Target, diamine acetyltransferase 1: MVIWELAKYEEMEHQVALTEKDLLEDGFGETPFYHCIIAEIQGESSSEDPKVVGFAMYYFTYDPWVGKQLYLEEFFVMNEYRGLGMGSEILRHLSDLAMKTRCTGMMFVVAENNAPSMQFYKRRGAEDLSQEEGWRLFRFDKDSLLKMATPAEE

Starting design, an 83-residue minibinder: SNYPDISAKNPEELTDKIVKFYKDRGDKVVVEEEEIVYNGKTVEATSIDIYDPKSGSDLKDLSYVIFIAEHDGKEYLINIMVL

Predicted complex (target, then binder):
């Protein structure tokens, strides 16, 4: 399945902790946790498989002061197809979707050392909230969650 | 499920295959022609909206936008899937 193959492509650069079954259930099961935009180009002949050239994964969050937000979890365009305007087109679709669903903003994180992506977003009006407002991203991993959920020993 | 990617040579063939697949699955399918802007140019696109009749919602379940775009003298058949 195309979505699973994209997840494998991404995970070649990270430790694999997700199965295809989990990915499909979490996104396409009864209670979806994420949504996707997939951009494909047909092969040069009708007998060739389509090629995935772009991908976005997103979901909705809620801010108690301003309401619905669109959270952009993953967004990339395959290297071979960069420079064709596909990244801007996917972002346009996400922006249109955000307006149609009454979102008041789109939230995402970018690695500090990813200068090309930082510039891409800033040119389009994105604000760096870590710098402007001082927020920090924190995570409790699974082991920490398990410890906190376990009653204390005496 | 595992099924092959849909291959087609033109927007009409691609649309027909997508519509058939979802209608065979029992979904409601709405097809519209529209104009979109891609790379600053107006292009004709086919929009396919899929509704799951069992969801109890009037909201579309997923959609496709199909169009042809030109870059460096070469045409590309593009399919954007909103899942």
């Amino acid at each position: 399945m195309v979505i699973w193959e994209l997840a494998k492509y991404e995970e070649m650069e990270h430790q694999v902790a997700l199965t295809e079954k989990d990915l499909l259930e979490d996104g396409f099961g009864e209670t979806p946790f994420y949504h996707c935009i997939i951009a494909e180009i047909q092969g040069e002949s009708s007998s060739e498989d389509p090629k995935v050239v772009g991908f976005a994964m997103y979901y909705f969050t809620y801010d108690p002061w301003v309401g619905k937000q669109l959270y952009l979890e993953e967004f990339f365009v395959m290297n071979e197809y960069r420079g064709l305007g596909m990244g801007s087109e996917i972002l346009r679709h996400l922006s249109d979707l955000a307006m149609k669903t009454r979102c008041t903003g789109m939230m995402f994180v970018v690695a500090e050392n990813n200068a090309p992506s930082m510039q891409f977003y800033k040119r389009r009006g994105a604000e760096d909230l870590s710098q402007e407002e001082g927020w920090r991203l924190f995570r409790f991993d699974k082991d920490s969650l398990l410890k906190m959920a376990t009653p204390a020993e005496e | 499920s595992n099924y092959p990617d849909i291959s087609a040579k033109n927007p009409e063939e691609l649309t027909d295959k997508i519509v058939k697949f979802y209608k065979d699955r029992g979904d409601k399918v709405v097809v519209e022609e529209e104009e979109i802007v891609y790379n600053g140019k107006t292009v004709e696109a086919t929009s396919i909206d899929i509704y799951d009749p069992k969801s109890g919602s009037d909201l579309k379940d997923l959609s496709y936008v199909i169009f042809i775009a030109e870059h460096d003298g070469k045409e590309y058949l593009i399919n954007i899937m909103v899942l």

The site comprises a target strand (His35 to Gln42), a loop containing Leu84 and Gly85, and a helix bearing Met86, Glu89, Arg92 and His93. The binder's fourth strand pairs with the target strand through backbone hydrogen bonds, while side chains from its sheet reach the loop and helix. All structures and effects on binding described here come from computed models of the complex, not from measurement. Each mutant is made from the best design so far, and every mutation is in the binder.

## Mutant 1: Ala8→Gly

With Ala8→Gly, the binder is predicted to hold the target about as tightly as before. This loop residue hydrogen-bonds to target Gln42 through its backbone, which glycine also does, so the methyl group appears dispensable. The starting design is retained.

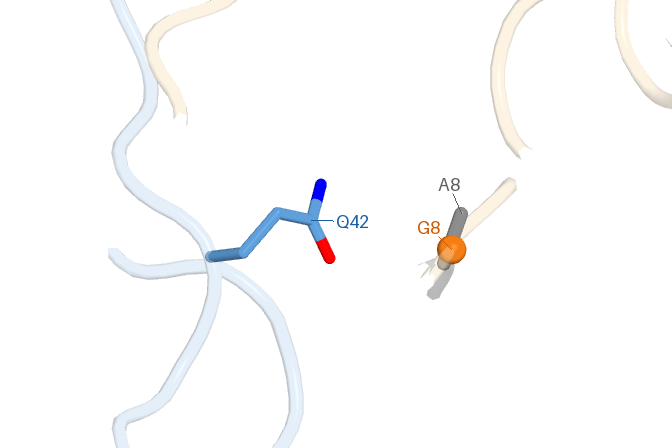
Ala8→Gly beside target Gln42, with the old side chain in gray, the new residue in orange and the target in blue. Here and below, any dashes link polar atoms that lie close in one sampled model; the text counts only contacts that most of the models share.

## Mutant 2: Asp5→Leu and Ile78→Arg

For Asp5→Leu with Ile78→Arg, the computed verdict is a large loss, and both are discarded. Binder Asp5 originally lies near the like-charged target Glu40, and Ile78, on the fourth strand, rests against target Met86. The mutant cannot be reliably placed on the target. A long, charged arginine may disrupt the nonpolar contact, but neither mutation is tested alone.

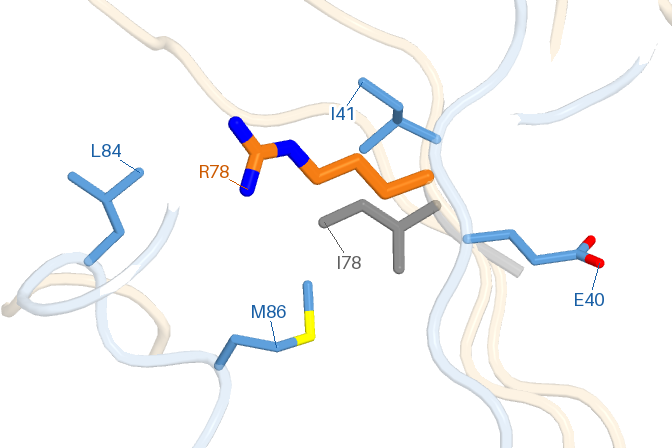
Ile78→Arg with target Glu40, Ile41, Leu84 and Met86.

## Mutant 3: Ala8→Ser and Lys74→Asp

Here Ala8→Ser and Lys74→Asp keep predicted binding steady and are not adopted. Ser8 only grazes target Gln42, and Asp74, on the fourth strand, gives up the lysine's salt bridge to target Glu44. That bridge seems to contribute little.

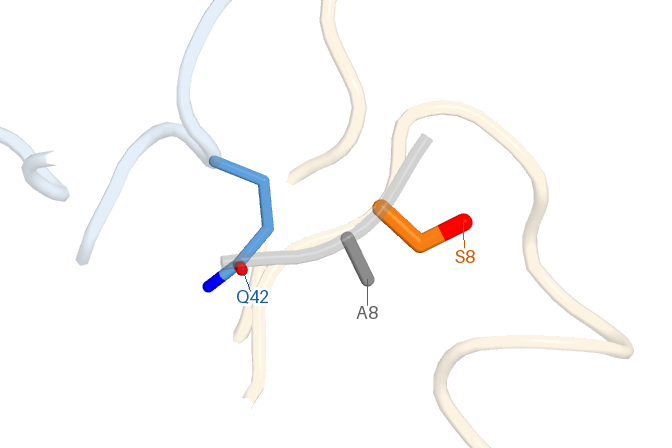
Ala8→Ser beside target Gln42.

## Mutant 4: Tyr38→Phe

Tyr38→Phe is classed as affinity-enhancing in the predictions and is carried forward. On the first strand, tyrosine hydrogen-bonds to the backbone of target Leu84 and touches Glu89. Phenylalanine forfeits the bond but lies against target Leu84, Gly85, Met86 and Glu89. This junction of loop and helix apparently suits a fully nonpolar side chain better than one with a hydroxyl to accommodate.

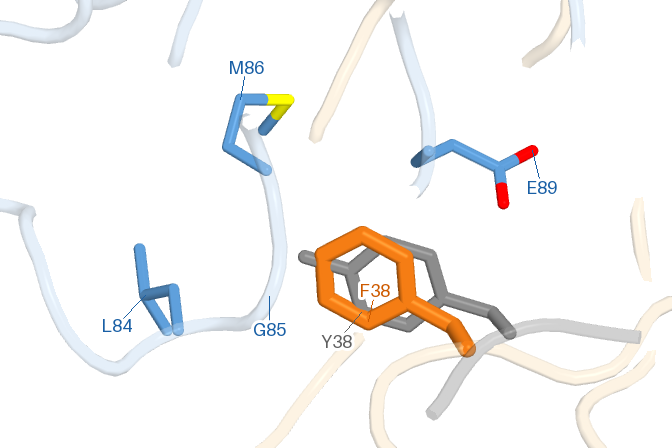
Tyr38→Phe with target Leu84, Gly85, Met86 and Glu89.

## Mutant 5: Tyr3→Ile and Leu77→Glu

Following Tyr3→Ile and Leu77→Glu, the binder is expected to bind about as tightly as the best design so far, and neither is kept. Loop residue 3 shifts from target Ile3 to Phe28. On the fourth strand, Glu77 preserves leucine's contact and backbone pairing with target Gln42, which may explain why the charge is tolerated.

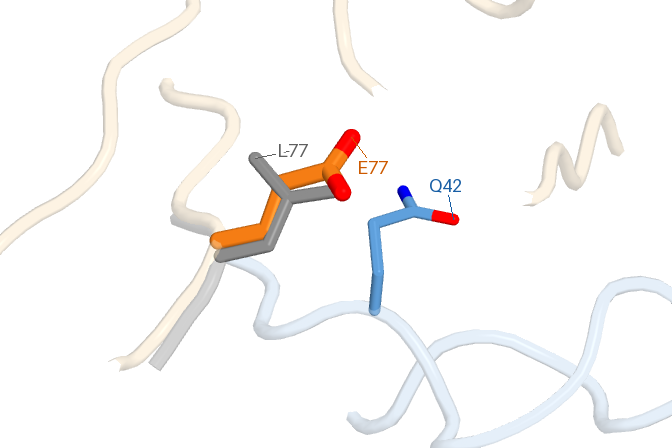
Leu77→Glu beside target Gln42.

## Mutant 6: Asn39→Lys and Tyr76→Trp

With Asn39→Lys and Tyr76→Trp in place, the binder is predicted to underperform the best design so far, and both are dropped. Loop residue 39 still meets target Leu84 and Gly85. On the fourth strand, Trp76 keeps tyrosine's contact with target Ile41 but loses Tyr81 and Leu84. The larger ring may fit less well, although the lysine could also be responsible.

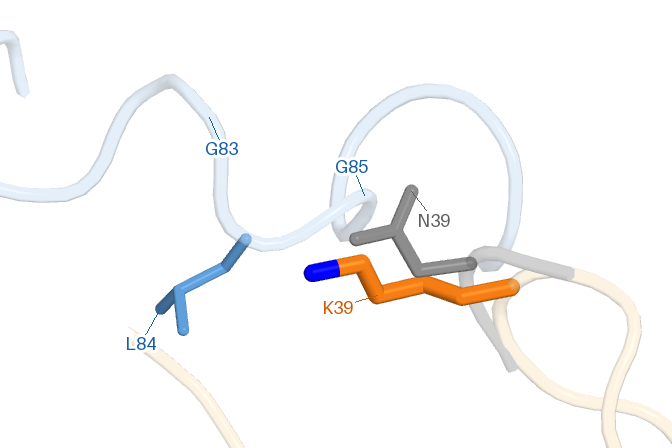
Asn39→Lys with target Gly83, Leu84 and Gly85.

## Mutant 7: Met81→Lys

With Met81→Lys, the modelled binder appears to bind just as tightly. Lysine retains this fourth-strand position's backbone bond to target Ile38 and its contacts with Ile38 and Glu40. An added salt bridge to target Glu40 brings no evident benefit, perhaps because water competes for both charges. Methionine stays.

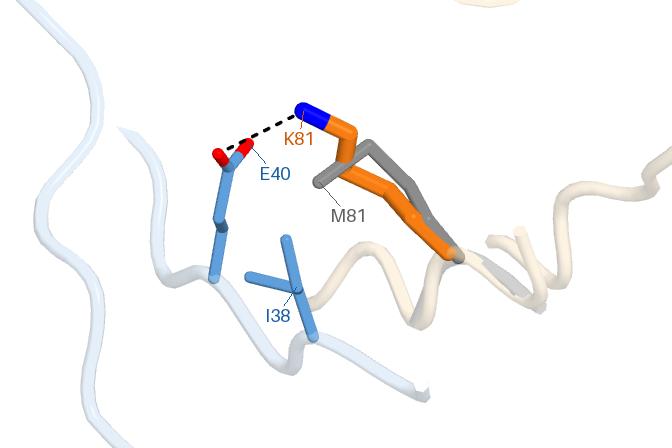
Met81→Lys with target Ile38 and Glu40.

## Mutant 8: Leu83→Phe

For Leu83→Phe, the computed verdict is neutral, so leucine remains. At the binder's C-terminus, both residues touch target Phe28 and Ile38 and pair with the Cys36 backbone. Phenylalanine adds packing against target Cys36 and bonds from its backbone to His35 and Tyr58. The contacts do not explain why these bring no gain.

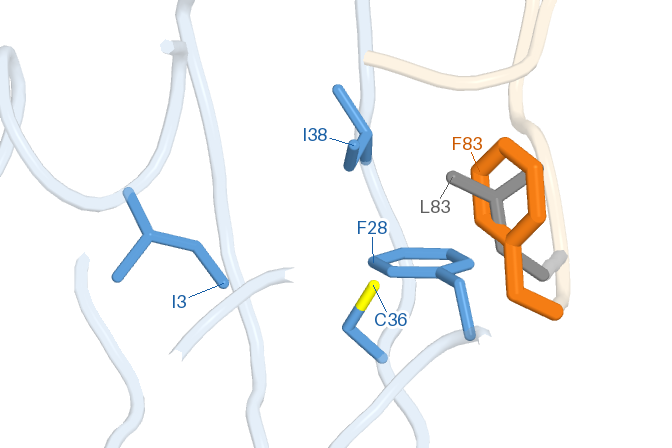
Leu83→Phe with target Ile3, Phe28, Cys36 and Ile38.

## Mutant 9: Asn39→Val

Here Asn39→Val lowers predicted binding and is rejected. Asparagine sits against target Leu84 and Gly85, whereas valine scarcely reaches them. A nonpolar side chain branched close to the backbone may suit this target loop, or the binder's own turn, less well than a small amide.

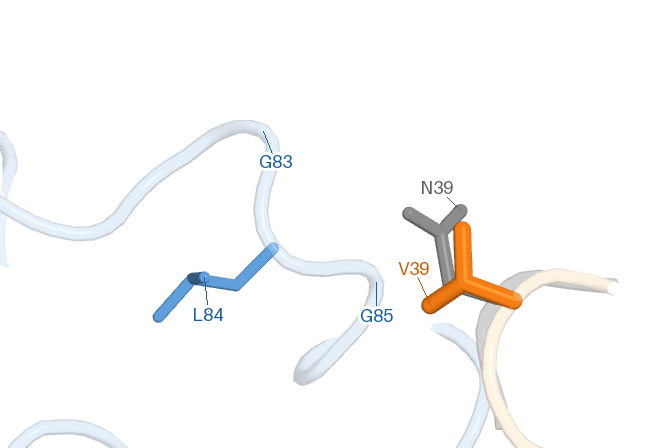
Asn39→Val with target Gly83, Leu84 and Gly85.

## Mutant 10: Ser1→Gly and Met81→Arg

Ser1→Gly with Met81→Arg is classed as affinity-neutral in the predictions and is set aside. Binder residue 1 only brushes target Phe28 in either form. Arg81 keeps the backbone bond to target Ile38, loses the packing there and forms a salt bridge with Glu40. As with lysine, pairing this charge offers no apparent advantage.

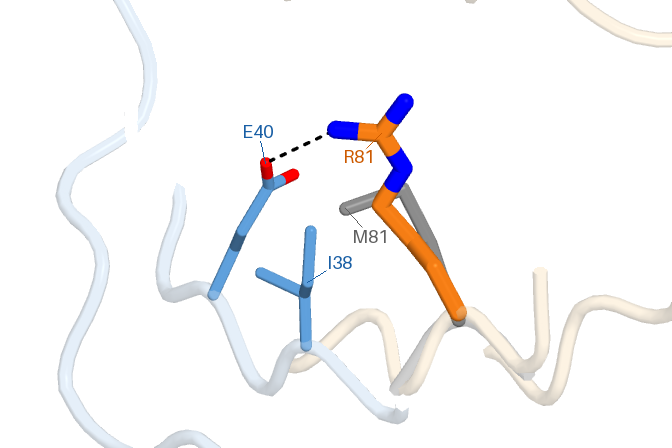
Met81→Arg with target Ile38 and Glu40.

## Mutant 11: Val65→Glu

Following Val65→Glu, the binder is expected to bind more tightly, and the mutation is kept. From the third strand, valine hardly reaches target His93. Glutamate lies against that histidine, hydrogen-bonds to it and forms a salt bridge with target Arg92. Its length and charge appear to suit this polar face of the helix enough to outweigh repulsion from the nearby target Glu89.

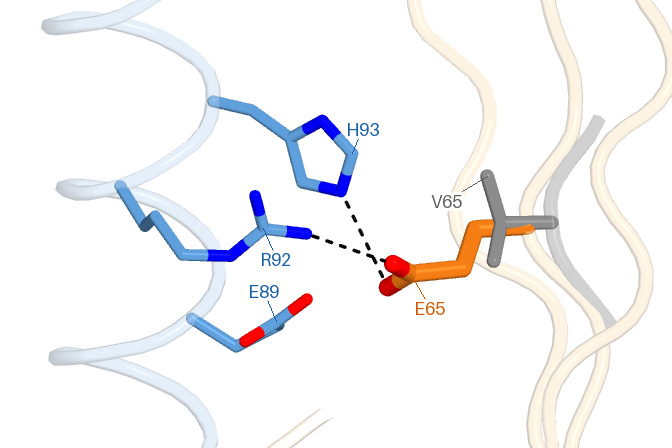
Val65→Glu with target Glu89, Arg92 and His93.

## Mutant 12: Leu59→Phe

With Leu59→Phe in place, the binder is predicted to match the best design so far, which stands. Leucine in this loop skims target Lys100 and Thr101, and phenylalanine skims only Lys100. The position seems too peripheral for extra bulk to matter.

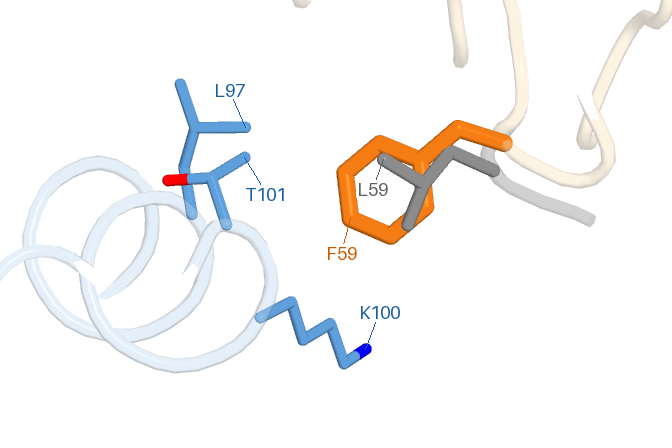
Leu59→Phe with target Leu97, Lys100 and Thr101.

## Mutant 13: Asn2→Glu

With Asn2→Glu, modelled binding appears about as tight as before, and asparagine is retained. Asparagine has no persistent target contact, while glutamate hydrogen-bonds to the backbone of target Met1 and touches Leu24. Contacts so near the binder's N-terminus may be too mobile to add much.

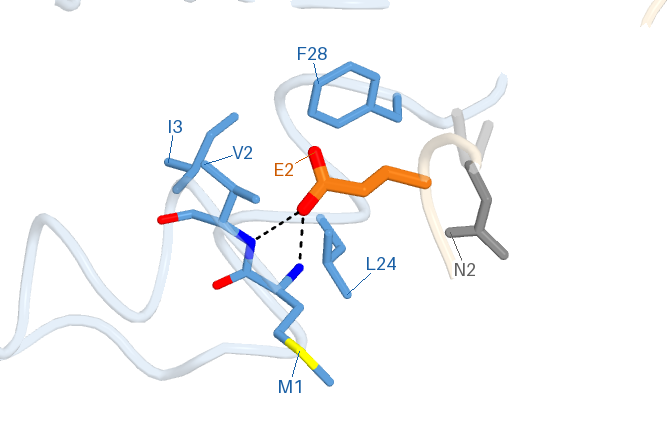
Asn2→Glu with target Met1, Val2, Ile3, Leu24 and Phe28.

## Mutant 14: Ile6→Met and Phe38→Ile

For Ile6→Met with Phe38→Ile, the computed verdict is neutral, and neither is adopted. Loop residue 6 keeps its backbone bond to target Gln42. Ile38 touches target Glu89 but loses the ring's contacts with Leu84, Gly85 and Met86. Unless methionine compensates, nonpolar character may matter more than an aromatic ring at binder position 38.

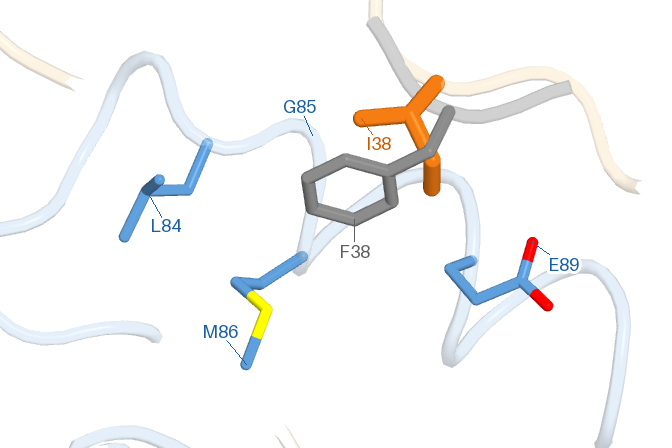
Phe38→Ile with target Leu84, Gly85, Met86 and Glu89.

## Mutant 15: Ile6→Thr and Ile78→Val

Here Ile6→Thr and Ile78→Val raise predicted binding, and both are carried forward. Thr6 keeps the backbone bond to target Gln42 and adds a hydrogen bond to Glu40, which isoleucine's side chain cannot make. Val78 maintains the nonpolar contact with target Met86 with less bulk. The gain could reflect the new bond, an easier fit of the strand, or both.

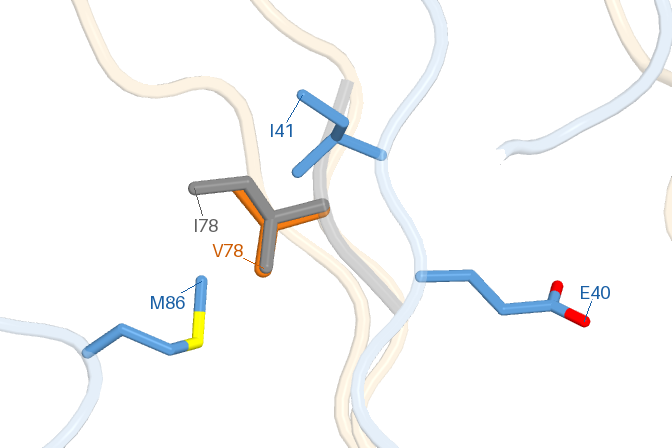
Ile78→Val with target Glu40, Ile41 and Met86.

## Mutant 16: Ile80→His

Ile80→His is classed as strongly affinity-reducing in the predictions and is discarded. Isoleucine projects from the fourth strand between the target's strand and helix, meeting Ala39, Met86 and Glu89. Histidine exchanges target Met86 for Ile90, and binder Phe38 and Asn39 both lose contact with target Leu84. A polar ring probably fits this largely nonpolar groove poorly and unsettles neighbouring contacts.

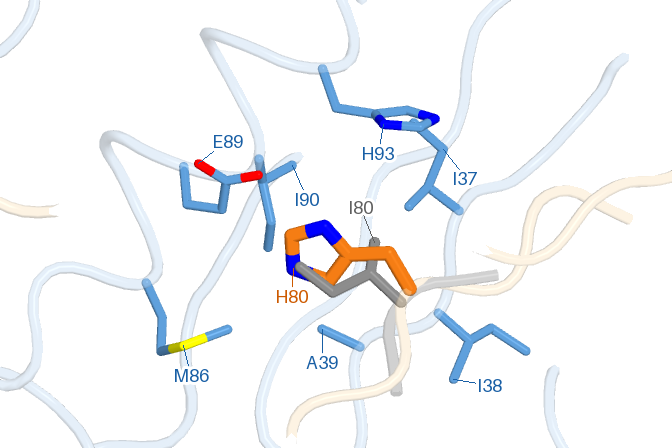
Ile80→His with target Ala39, Met86, Glu89, Ile90 and neighbouring residues.

## Mutant 17: Val82→Leu

Following Val82→Leu, the binder is expected to bind about as tightly as the best design so far, so valine stays. At the end of the fourth strand, both side chains rest against target Ile37 and His93, suggesting that an extra carbon is tolerated but unnecessary.

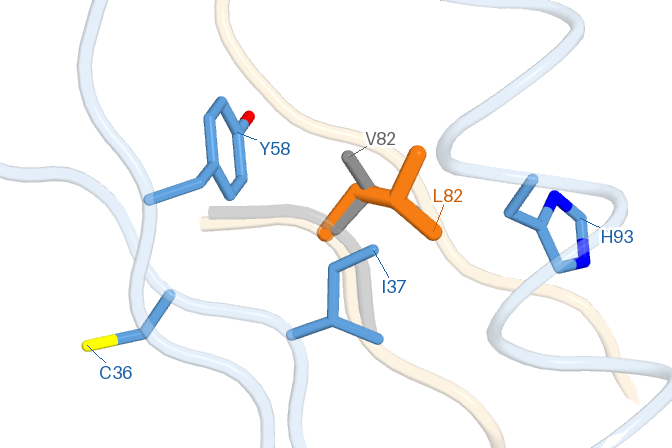
Val82→Leu with target Cys36, Ile37, Tyr58 and His93.

## Mutant 18: Glu65→Leu and Glu75→Arg

With Glu65→Leu and Glu75→Arg in place, the binder is predicted to fall short of the best design so far, and neither is kept. Leu65 loses the salt bridge to target Arg92 and the hydrogen bond to His93. On the fourth strand, Glu75 only grazes target Gln42 and Gly43, whereas arginine gains a backbone bond and a salt bridge with Glu44. The losses at the helix plausibly outweigh these additions, though the effects are not separated.

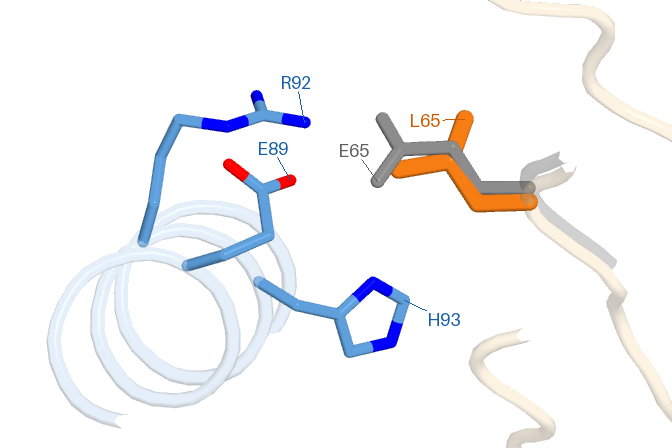
Glu65→Leu with target Glu89, Arg92 and His93.

## Mutant 19: Asn39→Ile and Glu65→Asp

With Asn39→Ile and Glu65→Asp, the binder is predicted to bind less tightly, and both are rejected. Ile39 still touches target Leu84. Asp65 keeps the hydrogen bond to target His93 but loses the Arg92 salt bridge, presumably because it is shorter. Isoleucine shares the branching of the unfavourable Val39, so either mutation may contribute.

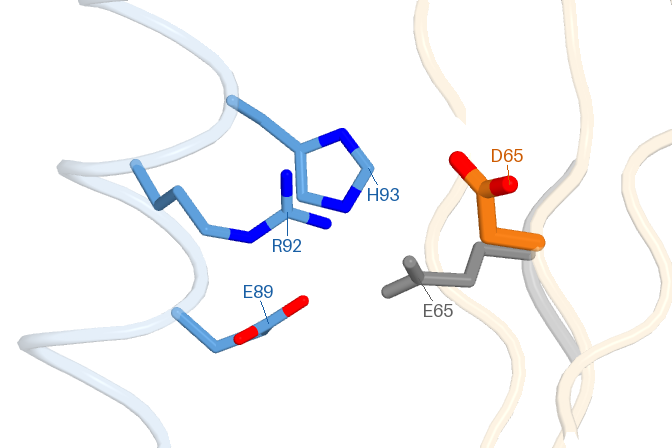
Glu65→Asp with target Glu89, Arg92 and His93.

## Final design

The best design overall is mutant 15: SNYPDTSAKNPEELTDKIVKFYKDRGDKVVVEEEEIVFNGKTVEATSIDIYDPKSGSDLKDLSYEIFIAEHDGKEYLVNIMVL

It carries Ile6→Thr, Tyr38→Phe, Val65→Glu and Ile78→Val. Its predicted binding is far better than that of the starting design, and its interface is modelled with confidence.

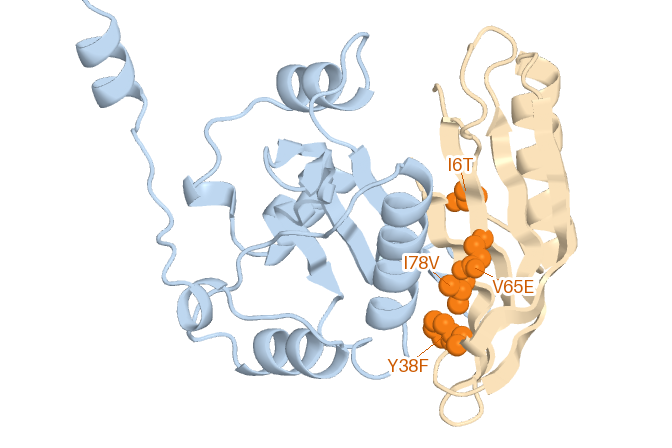
The final complex, with the target in pale blue, the binder in pale orange and side chains that differ from the start as orange spheres.

## What the target asks of a binder

The predictions favour a binder that extends the target's sheet, with the backbones of binder residues 77, 79, 81 and 83 bonded to target Gln42, Glu40, Ile38 and Cys36, respectively. Side chains at positions 77, 81 and 83 tolerate the substitutions tried. Between them, binder positions 78, 80 and 82 do well with aliphatic residues facing target Met86, Ala39 and Ile37.

Around this strand, the models prefer a nonpolar residue at binder position 38, asparagine at 39, and glutamate at 65, long enough to reach both target Arg92 and His93. Binder Tyr76 is worth retaining, and Thr6, which bonds to target Glu40, is favoured in combination with Val78.

Extra salt bridges to target Glu40 or Glu44 and added contacts at the binder's termini show no predicted benefit. The substitutions to avoid are valine at 39 and histidine at 80 and, on the less direct evidence of double mutants, arginine at 78 and a shorter or nonpolar side chain at 65.